User: The target is a phage P1-related protein from Bacillota, possibly just one domain of it.

Target sequence: MNSVEDVYCKALPNIIKLSDFGGDFYSYEDYLYKDIFLKDLYNFKLTYNNKLIEFKTMPRFNNKEDSFYHLTCKIFEKGSNEREPDFRRSERLCWLKPAIETNHLAACQQSCFLVYERPYKSKKRICFLNKEDRYFIVLEERESYYLLITAYYLDYDNALEKKIKEYEKYKKS

Starting binder sequence: MELSVEELKALASALYDYLDWQYRHRGKPPAVKSIYRLIVRLAYLIYAKAAASNGSSDDAEERRRRRRR

The predicted pose of the binder on its target:
Amino acid sequence: MNSVEDVYCKALPNIIKLSDFGGDFYSYEDYLYKDIFLKDLYNFKLTYNNKLIEFKTMPRFNNKEDSFYHLTCKIFEKGSNEREPDFRRSERLCWLKPAIETNHLAACQQSCFLVYERPYKSKKRICFLNKEDRYFIVLEERESYYLLITAYYLDYDNALEKKIKEYEKYKKS
Amino acid sequence: MELSVEELKALASALYDYLDWQYRHRGKPPAVKSIYRLIVRLAYLIYAKAAASNGSSDDAEERRRRRRR
Repeated sequence: MNSVEDVYCKALPNIIKLSDFGGDFYSYEDYLYKDIFLKDLYNFKLTYNNKLIEFKTMPRFNNKEDSFYHLTCKIFEKGSNEREPDFRRSERLCWLKPAIETNHLAACQQSCFLVYERPYKSKKRICFLNKEDRYFIVLEERESYYLLITAYYLDYDNALEKKIKEYEKYKKS
Repeated sequence: MELSVEELKALASALYDYLDWQYRHRGKPPAVKSIYRLIVRLAYLIYAKAAASNGSSDDAEERRRRRRR
């Protein structure tokens, strides 16, 4: 393997780091919101299986939609409603659109994302797992659309192994 | 003896790259939680100093405080 930092899936762009903005968190968050979240996700009309993917709007915080913060932040601690930046999520916000919309067999000539369905309470969830790039996406099926539940990086081996086992369990159904 | 906004940004950028390099090459770095918390604190300080420099901190602060209720 070469020394270059490779994203395994050819459809995924390079991550966008806080250091690319010289540590200027204000400019970084503004870029993620305007140039990625609004442009590629919230206002784009992204689809899966010919249904729209909707992004949760309410409640808003700092005049931005709830799903923006879910996709860029994590809960500070259990039982708290406080959030803090999650830089692994933030730097990969640009991955969500190409992960879902690309025909990876055609464009990447490989099965970049393992896709499976699992029950969650009374709903069906669609999970996308990229083992090599450690990226995980969850949609929840609604009557006429999918709701984006979460998307994040699996930074620990045991978290990745758990999702692989989940895939193996549900791929048979 | 306050750090300037530019020094805070440089520090945040350096700590960010340190964590990223460590995860890629050496696994989980020592004190990862503390370093992550420091980056978050630096981000908040950078934001606060930018607001103060613009001279509009009263209006921005008021809007933020009202969001809590």

How does this 69-residue minibinder sit?

Model: Its first helix lays Tyr16 against the target's Lys17, Leu18 and Phe87, with a hydrogen bond to Glu91. Its second helix covers the target's Phe25, Tyr26 and Phe87, and pairs binder Arg37 with target Glu84. All structures and changes in binding here are computed, not measured.

User: What happens in a trial of the binder mutations Ser13Ala, Arg24Ala and Val40Leu?

Model: Computed binding goes down. On the first helix, Ala13 loses touch with target Gly22, and Ala24 gives up a salt bridge to target Glu5. On the second, Leu40 reaches the target's Phe25 and Pro85, but the binder shifts and its Tyr36 loses a hydrogen bond to the target's Phe87 backbone.

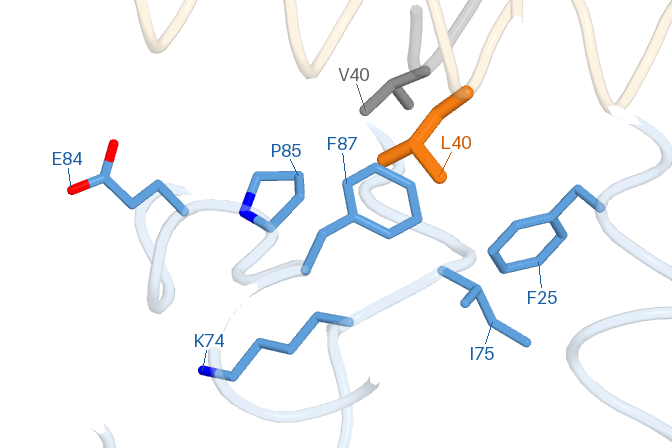
Val40Leu near target Phe25, Pro85 and Phe87, with the old side chain gray, the new one orange and target residues blue. Each close-up shows one of several predicted models, with close polar atoms joined by dashes; only those that persist from model to model count as bonds in the text.

User: What about Asp17Thr with Arg24Lys?

Model: The modelled interaction gets weaker. Lys24 keeps the salt bridge to target Glu5, but Thr17 only grazes target Ser19, losing the aspartate's hydrogen bond. That may be the cost, and the starting design stays.

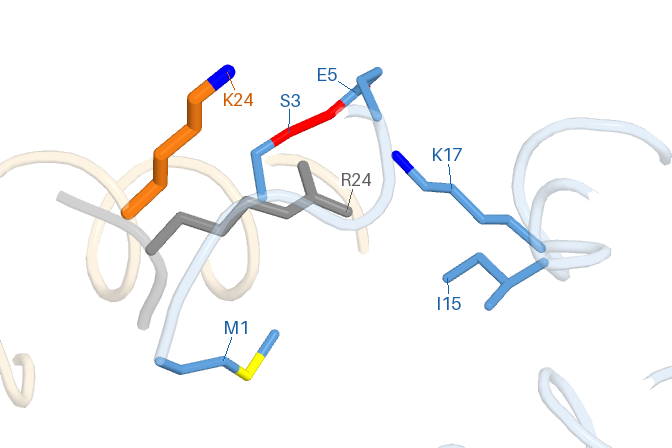
Arg24Lys near target Ser3, Glu5 and Lys17.

User: And Tyr16Leu with Arg37Trp?

Model: This is a far poorer predicted binder, with no reliable placement on the target. Leucine lacks the ring that meets target Phe87 and the hydroxyl that reaches Glu91, while tryptophan has no charge to offer target Glu84. Either loss could matter.

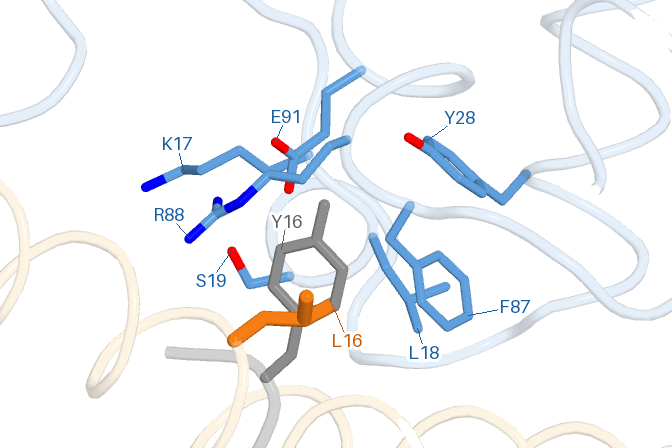
Tyr16Leu near target Leu18, Phe87 and Glu91.

User: What do Arg66His and Arg67Tyr do on the third helix?

Model: They are predicted to boost binding. Neither arginine holds a lasting contact, whereas His66 rests against target Phe61 and Tyr67 against target Pro85. The rings probably extend the buried surface, outweighing the loss of binder Arg24's salt bridge to target Glu5. This becomes the best design so far.

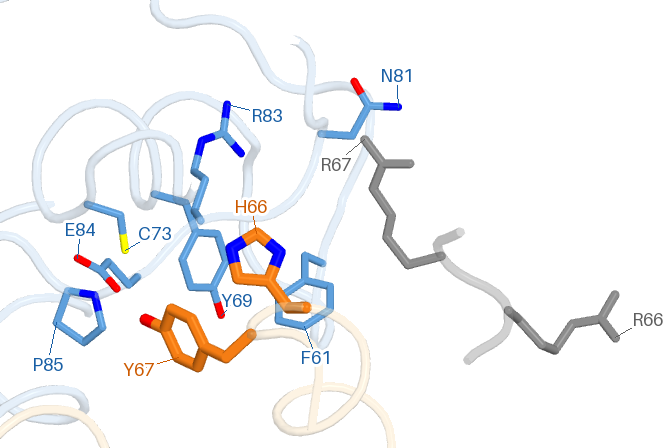
Arg67Tyr and Arg66His near target Phe61 and Pro85, with the old binder laid onto the new pose.

User: Building on that, how do Val40Leu and Asn54Arg fare?

Model: Computed binding drops sharply. Leu40 presses on target Pro85, while Arg54 abandons the asparagine's hydrogen bond to target Tyr26 and finds no partner. Binder Tyr36 again loses its bond to the target's Phe87 backbone, and binder Tyr47 leaves target Phe25. Neither mutation is kept.

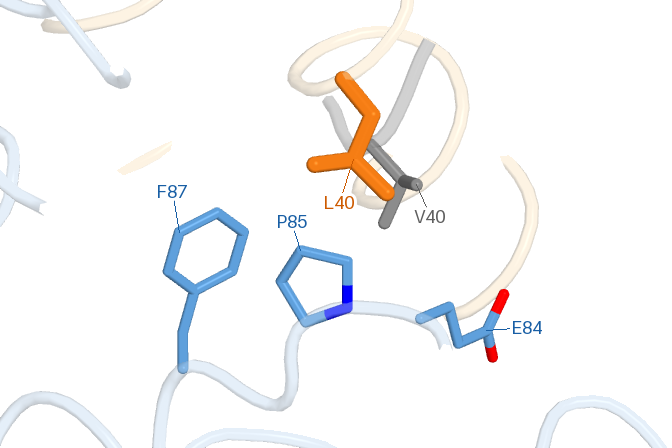
Val40Leu near target Glu84, Pro85 and Phe87.

User: What about Tyr36Trp with Ala50Tyr?

Model: Predicted binding is about the same, so neither is adopted. Trp36 stays against target Phe87 and reaches Arg88, but lacks the tyrosine's hydrogen bonds to the target backbone. Tyr50 keeps contact with target Tyr26 and adds a hydrogen bond to Asp24. Gains and losses may cancel.

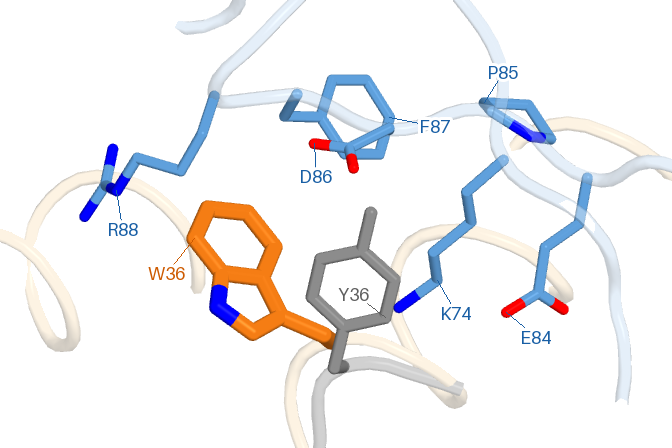
Tyr36Trp near target Lys74, Phe87 and Arg88.

User: And Ala10Lys, Tyr16Asp and Arg37Leu together?

Model: The modelled interaction gets much weaker, and no dependable arrangement emerges. Ala10 only skims target Gly22, so the other changes are likelier causes. Asp16 replaces a ring with negative charge where target Glu91 lies close, and Leu37 cannot pair with target Glu84. Positions 16 and 37 again change together, so their effects cannot be separated.

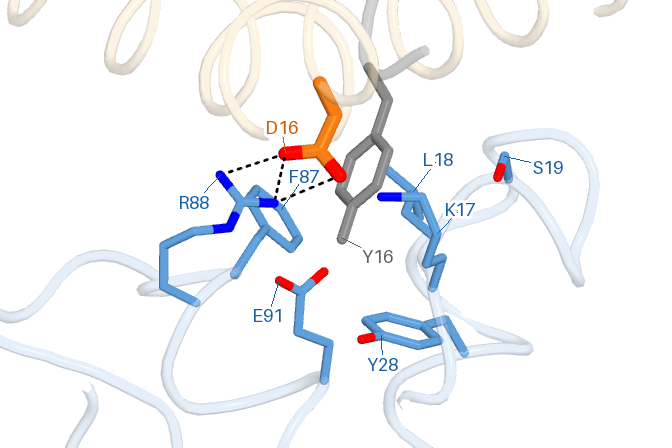
Tyr16Asp near target Leu18, Phe87 and Glu91.

User: What comes of Asp20Arg with Ala50Val?

Model: The result is a better predicted binder. Asp20's salt bridge to target Lys17 gives way to one between Arg20 and target Glu91. The arginine also lies along target Lys17, though near the like charges of Arg88 and Arg92. Val50 stays against target Tyr26, now joined by binder Ala51. Both the new pairing and the fuller packing may help, and this is now the best design so far.

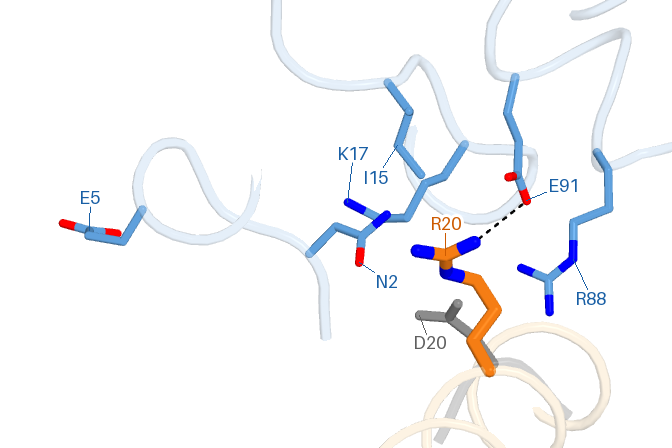
Asp20Arg near target Lys17, Arg88 and Glu91.

User: How about Ala31Val, Tyr44Phe and Tyr67Arg?

Model: They are predicted to diminish binding. Position 31 makes no stable contact either way, but Phe44 loses the tyrosine's contact with target Pro85. Arg67 forms a salt bridge with target Glu29, whereas Tyr67 both hydrogen-bonds to it and nestles against the target's Cys73, Arg83, Glu84 and Pro85. A charge pair seems a poor exchange for that packing, and the tyrosines stay.

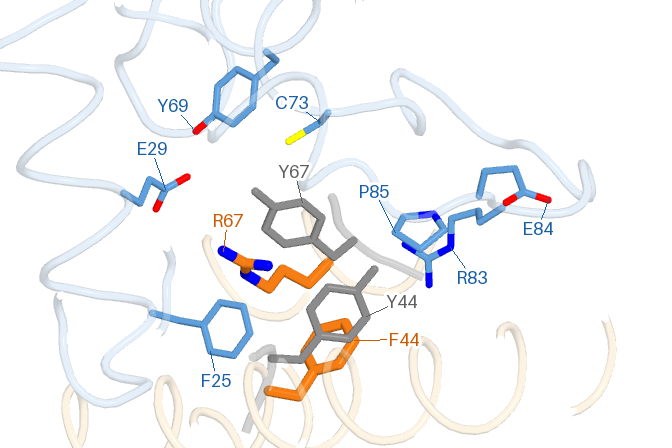
Tyr67Arg and Tyr44Phe near target Glu29, Cys73 and Pro85.

User: What about Tyr47Gly with Arg65Gln?

Model: Computed binding goes down steeply. Tyr47 covers the target's Phe25 and Tyr26 and hydrogen-bonds to Asn62, while glycine hardly reaches Tyr26 and tends to loosen helices. Binder Tyr44, Val50 and Ala51 lose contacts too. Position 65 has no firm partner before or after, so the missing ring is the probable cause.

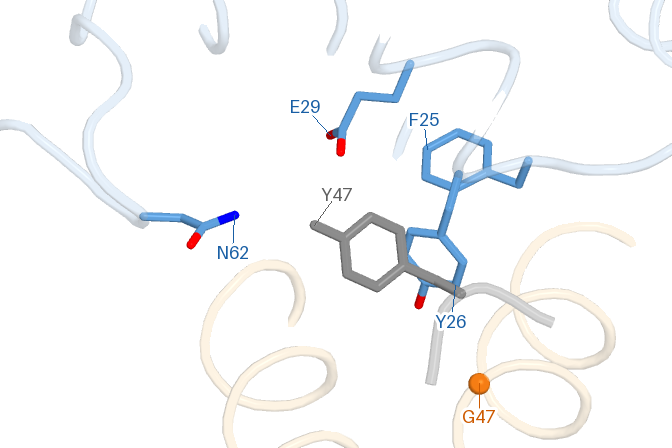
Tyr47Gly near target Phe25, Tyr26 and Asn62.

User: And Tyr23Arg with Val40Leu?

Model: This design is a much poorer predicted binder. Tyr23 only brushes target Arg88, and Arg23 gains a salt bridge to target Asp155, though it sits near Arg88's positive charge. Leu40 trades the valine's contact with target Glu84 for Pro85 and Phe87, while binder Lys9, Ser13 and Tyr44 lose contacts. The larger side chain may disturb the fit in this setting.

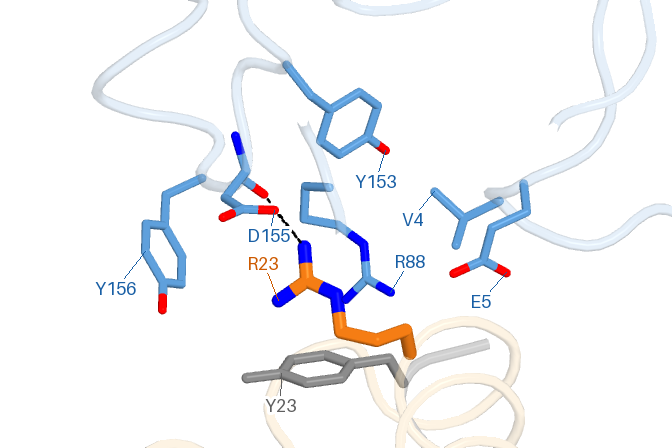
Tyr23Arg near target Arg88, Asp155 and Tyr156.

User: What if Tyr23Arg comes with Arg37Lys and Ile39Leu instead?

Model: The modelled interaction gets stronger, making this the best design so far. Arg23 again pairs with target Asp155, now without crowding Arg88. Lys37 leaves target Phe76 but preserves the salt bridge to Glu84, and Leu39 still meets target Phe87. The new charge pair is a plausible contributor, though no mutation is tested alone.

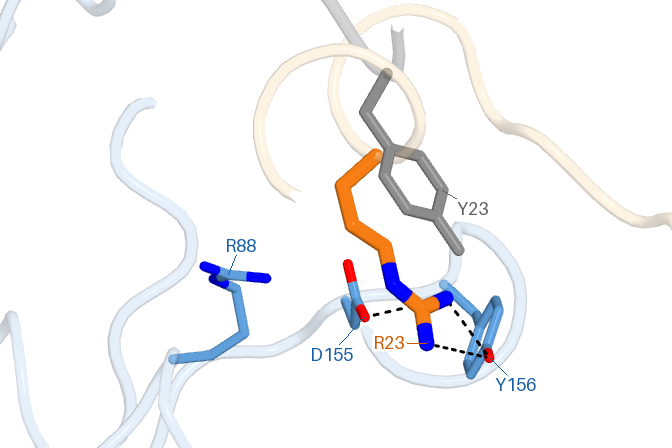
Tyr23Arg near target Arg88, Asp155 and Tyr156.

User: From there, what do Tyr36His and Val40Leu do?

Model: Computed binding holds about level, and neither is kept. His36 gives up the tyrosine's contact with target Phe87 and its hydrogen bond to the Pro85 backbone, and binder Lys37 loses its salt bridge. Leu40 adds target Pro85 to its contact with Glu84. Perhaps the smaller ring makes room for leucine, but the contacts do not fully explain the tie.

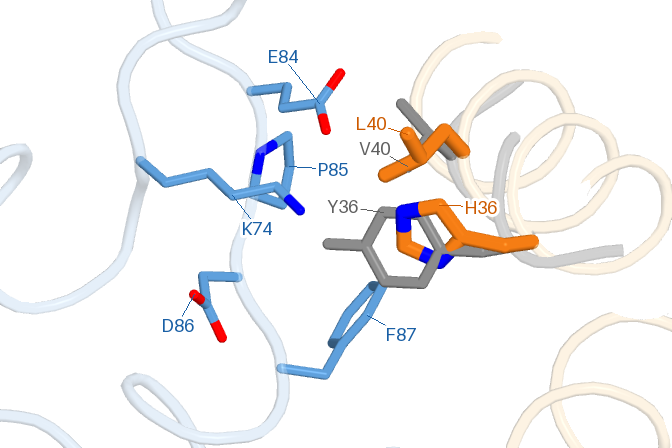
Tyr36His and Val40Leu near target Lys74, Glu84, Pro85 and Phe87.

User: And Tyr36His and Val40Leu plus Asn54Arg?

Model: Predicted binding again matches the best design so far, which stays. His36 and Leu40 behave as before, and Arg54 leans on target Tyr26. Adding the arginine makes little difference here, perhaps because Asn54 now only grazes that tyrosine and has no hydrogen bond to lose.

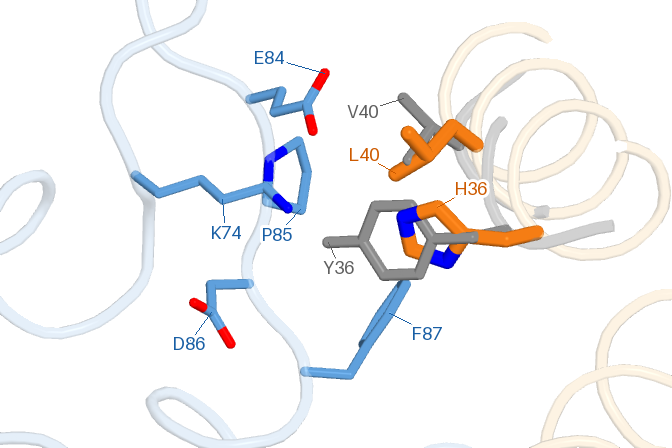
Tyr36His and Val40Leu near target Glu84, Pro85 and Phe87.

User: What about Arg26Tyr with Ile46Lys?

Model: These are predicted to diminish binding greatly. Binder position 26, in a loop, stays clear of the target. Ile46 lightly touches the target's Gly23, Asp24 and Phe25, whereas Lys46 pairs with target Glu84 in a shifted complex. Binder Tyr36, Tyr44 and Tyr47 all lose contacts, suggesting that the salt bridge comes at the expense of the wider fit.

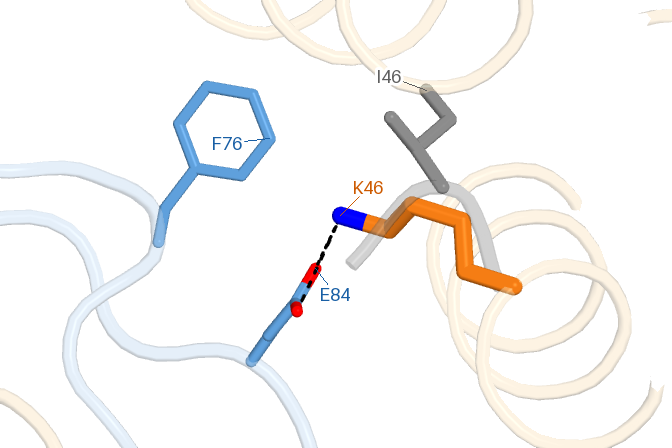
Ile46Lys near target Phe76 and Glu84, with the old binder laid onto the new pose.

User: Which design is best overall?

Model: The one carrying Asp20Arg, Tyr23Arg, Arg37Lys, Ile39Leu, Ala50Val, Arg66His and Arg67Tyr. It is a far better predicted binder than the start, with a confidently modelled interface.

Final sequence: MELSVEELKALASALYDYLRWQRRHRGKPPAVKSIYKLLVRLAYLIYAKVAASNGSSDDAEERRRHYRR

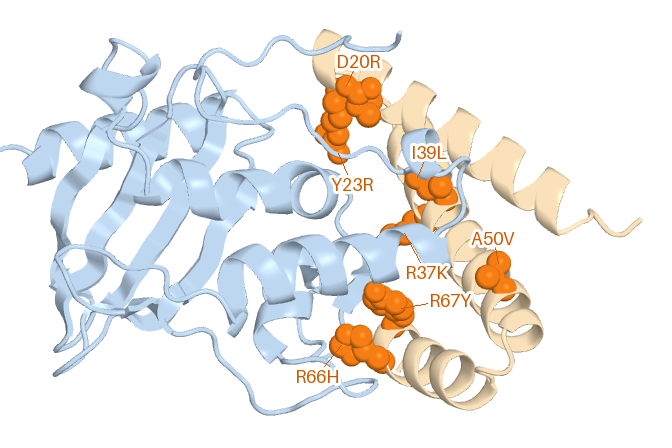
The final complex, with the target pale blue, the binder pale orange and side chains that differ from the start as orange spheres.

User: What does this target want from a binder?

Model: The predictions favor rings on all three helices: binder Tyr16 against target Leu18 and Phe87, Tyr47 over target Phe25 and Tyr26, His66 against target Phe61, and Tyr44 and Tyr67 around target Pro85. Compact hydrophobic residues at binder positions 39 and 50 fill in beside target Phe87 and Tyr26. Position 36 is more tolerant, with tryptophan or histidine breaking even alongside other changes.

They also favor positive side chains facing the target's acids: Arg20 near Glu91 or Glu5, its partner in the final model, Arg23 at Asp155, and lysine or arginine at 37 for Glu84. Binder Asp17 seems worth keeping for its hydrogen bond to target Ser19.

They argue against stripping the ring from binder position 47, replacing Tyr16 and the charge at 37 together, or gaining a salt bridge at the cost of packing, as with Arg67 or Lys46. Valine is the safer choice at 40, since leucine appears in no improved design and breaks even only alongside His36. Most mutations come in groups, so these preferences remain inferences.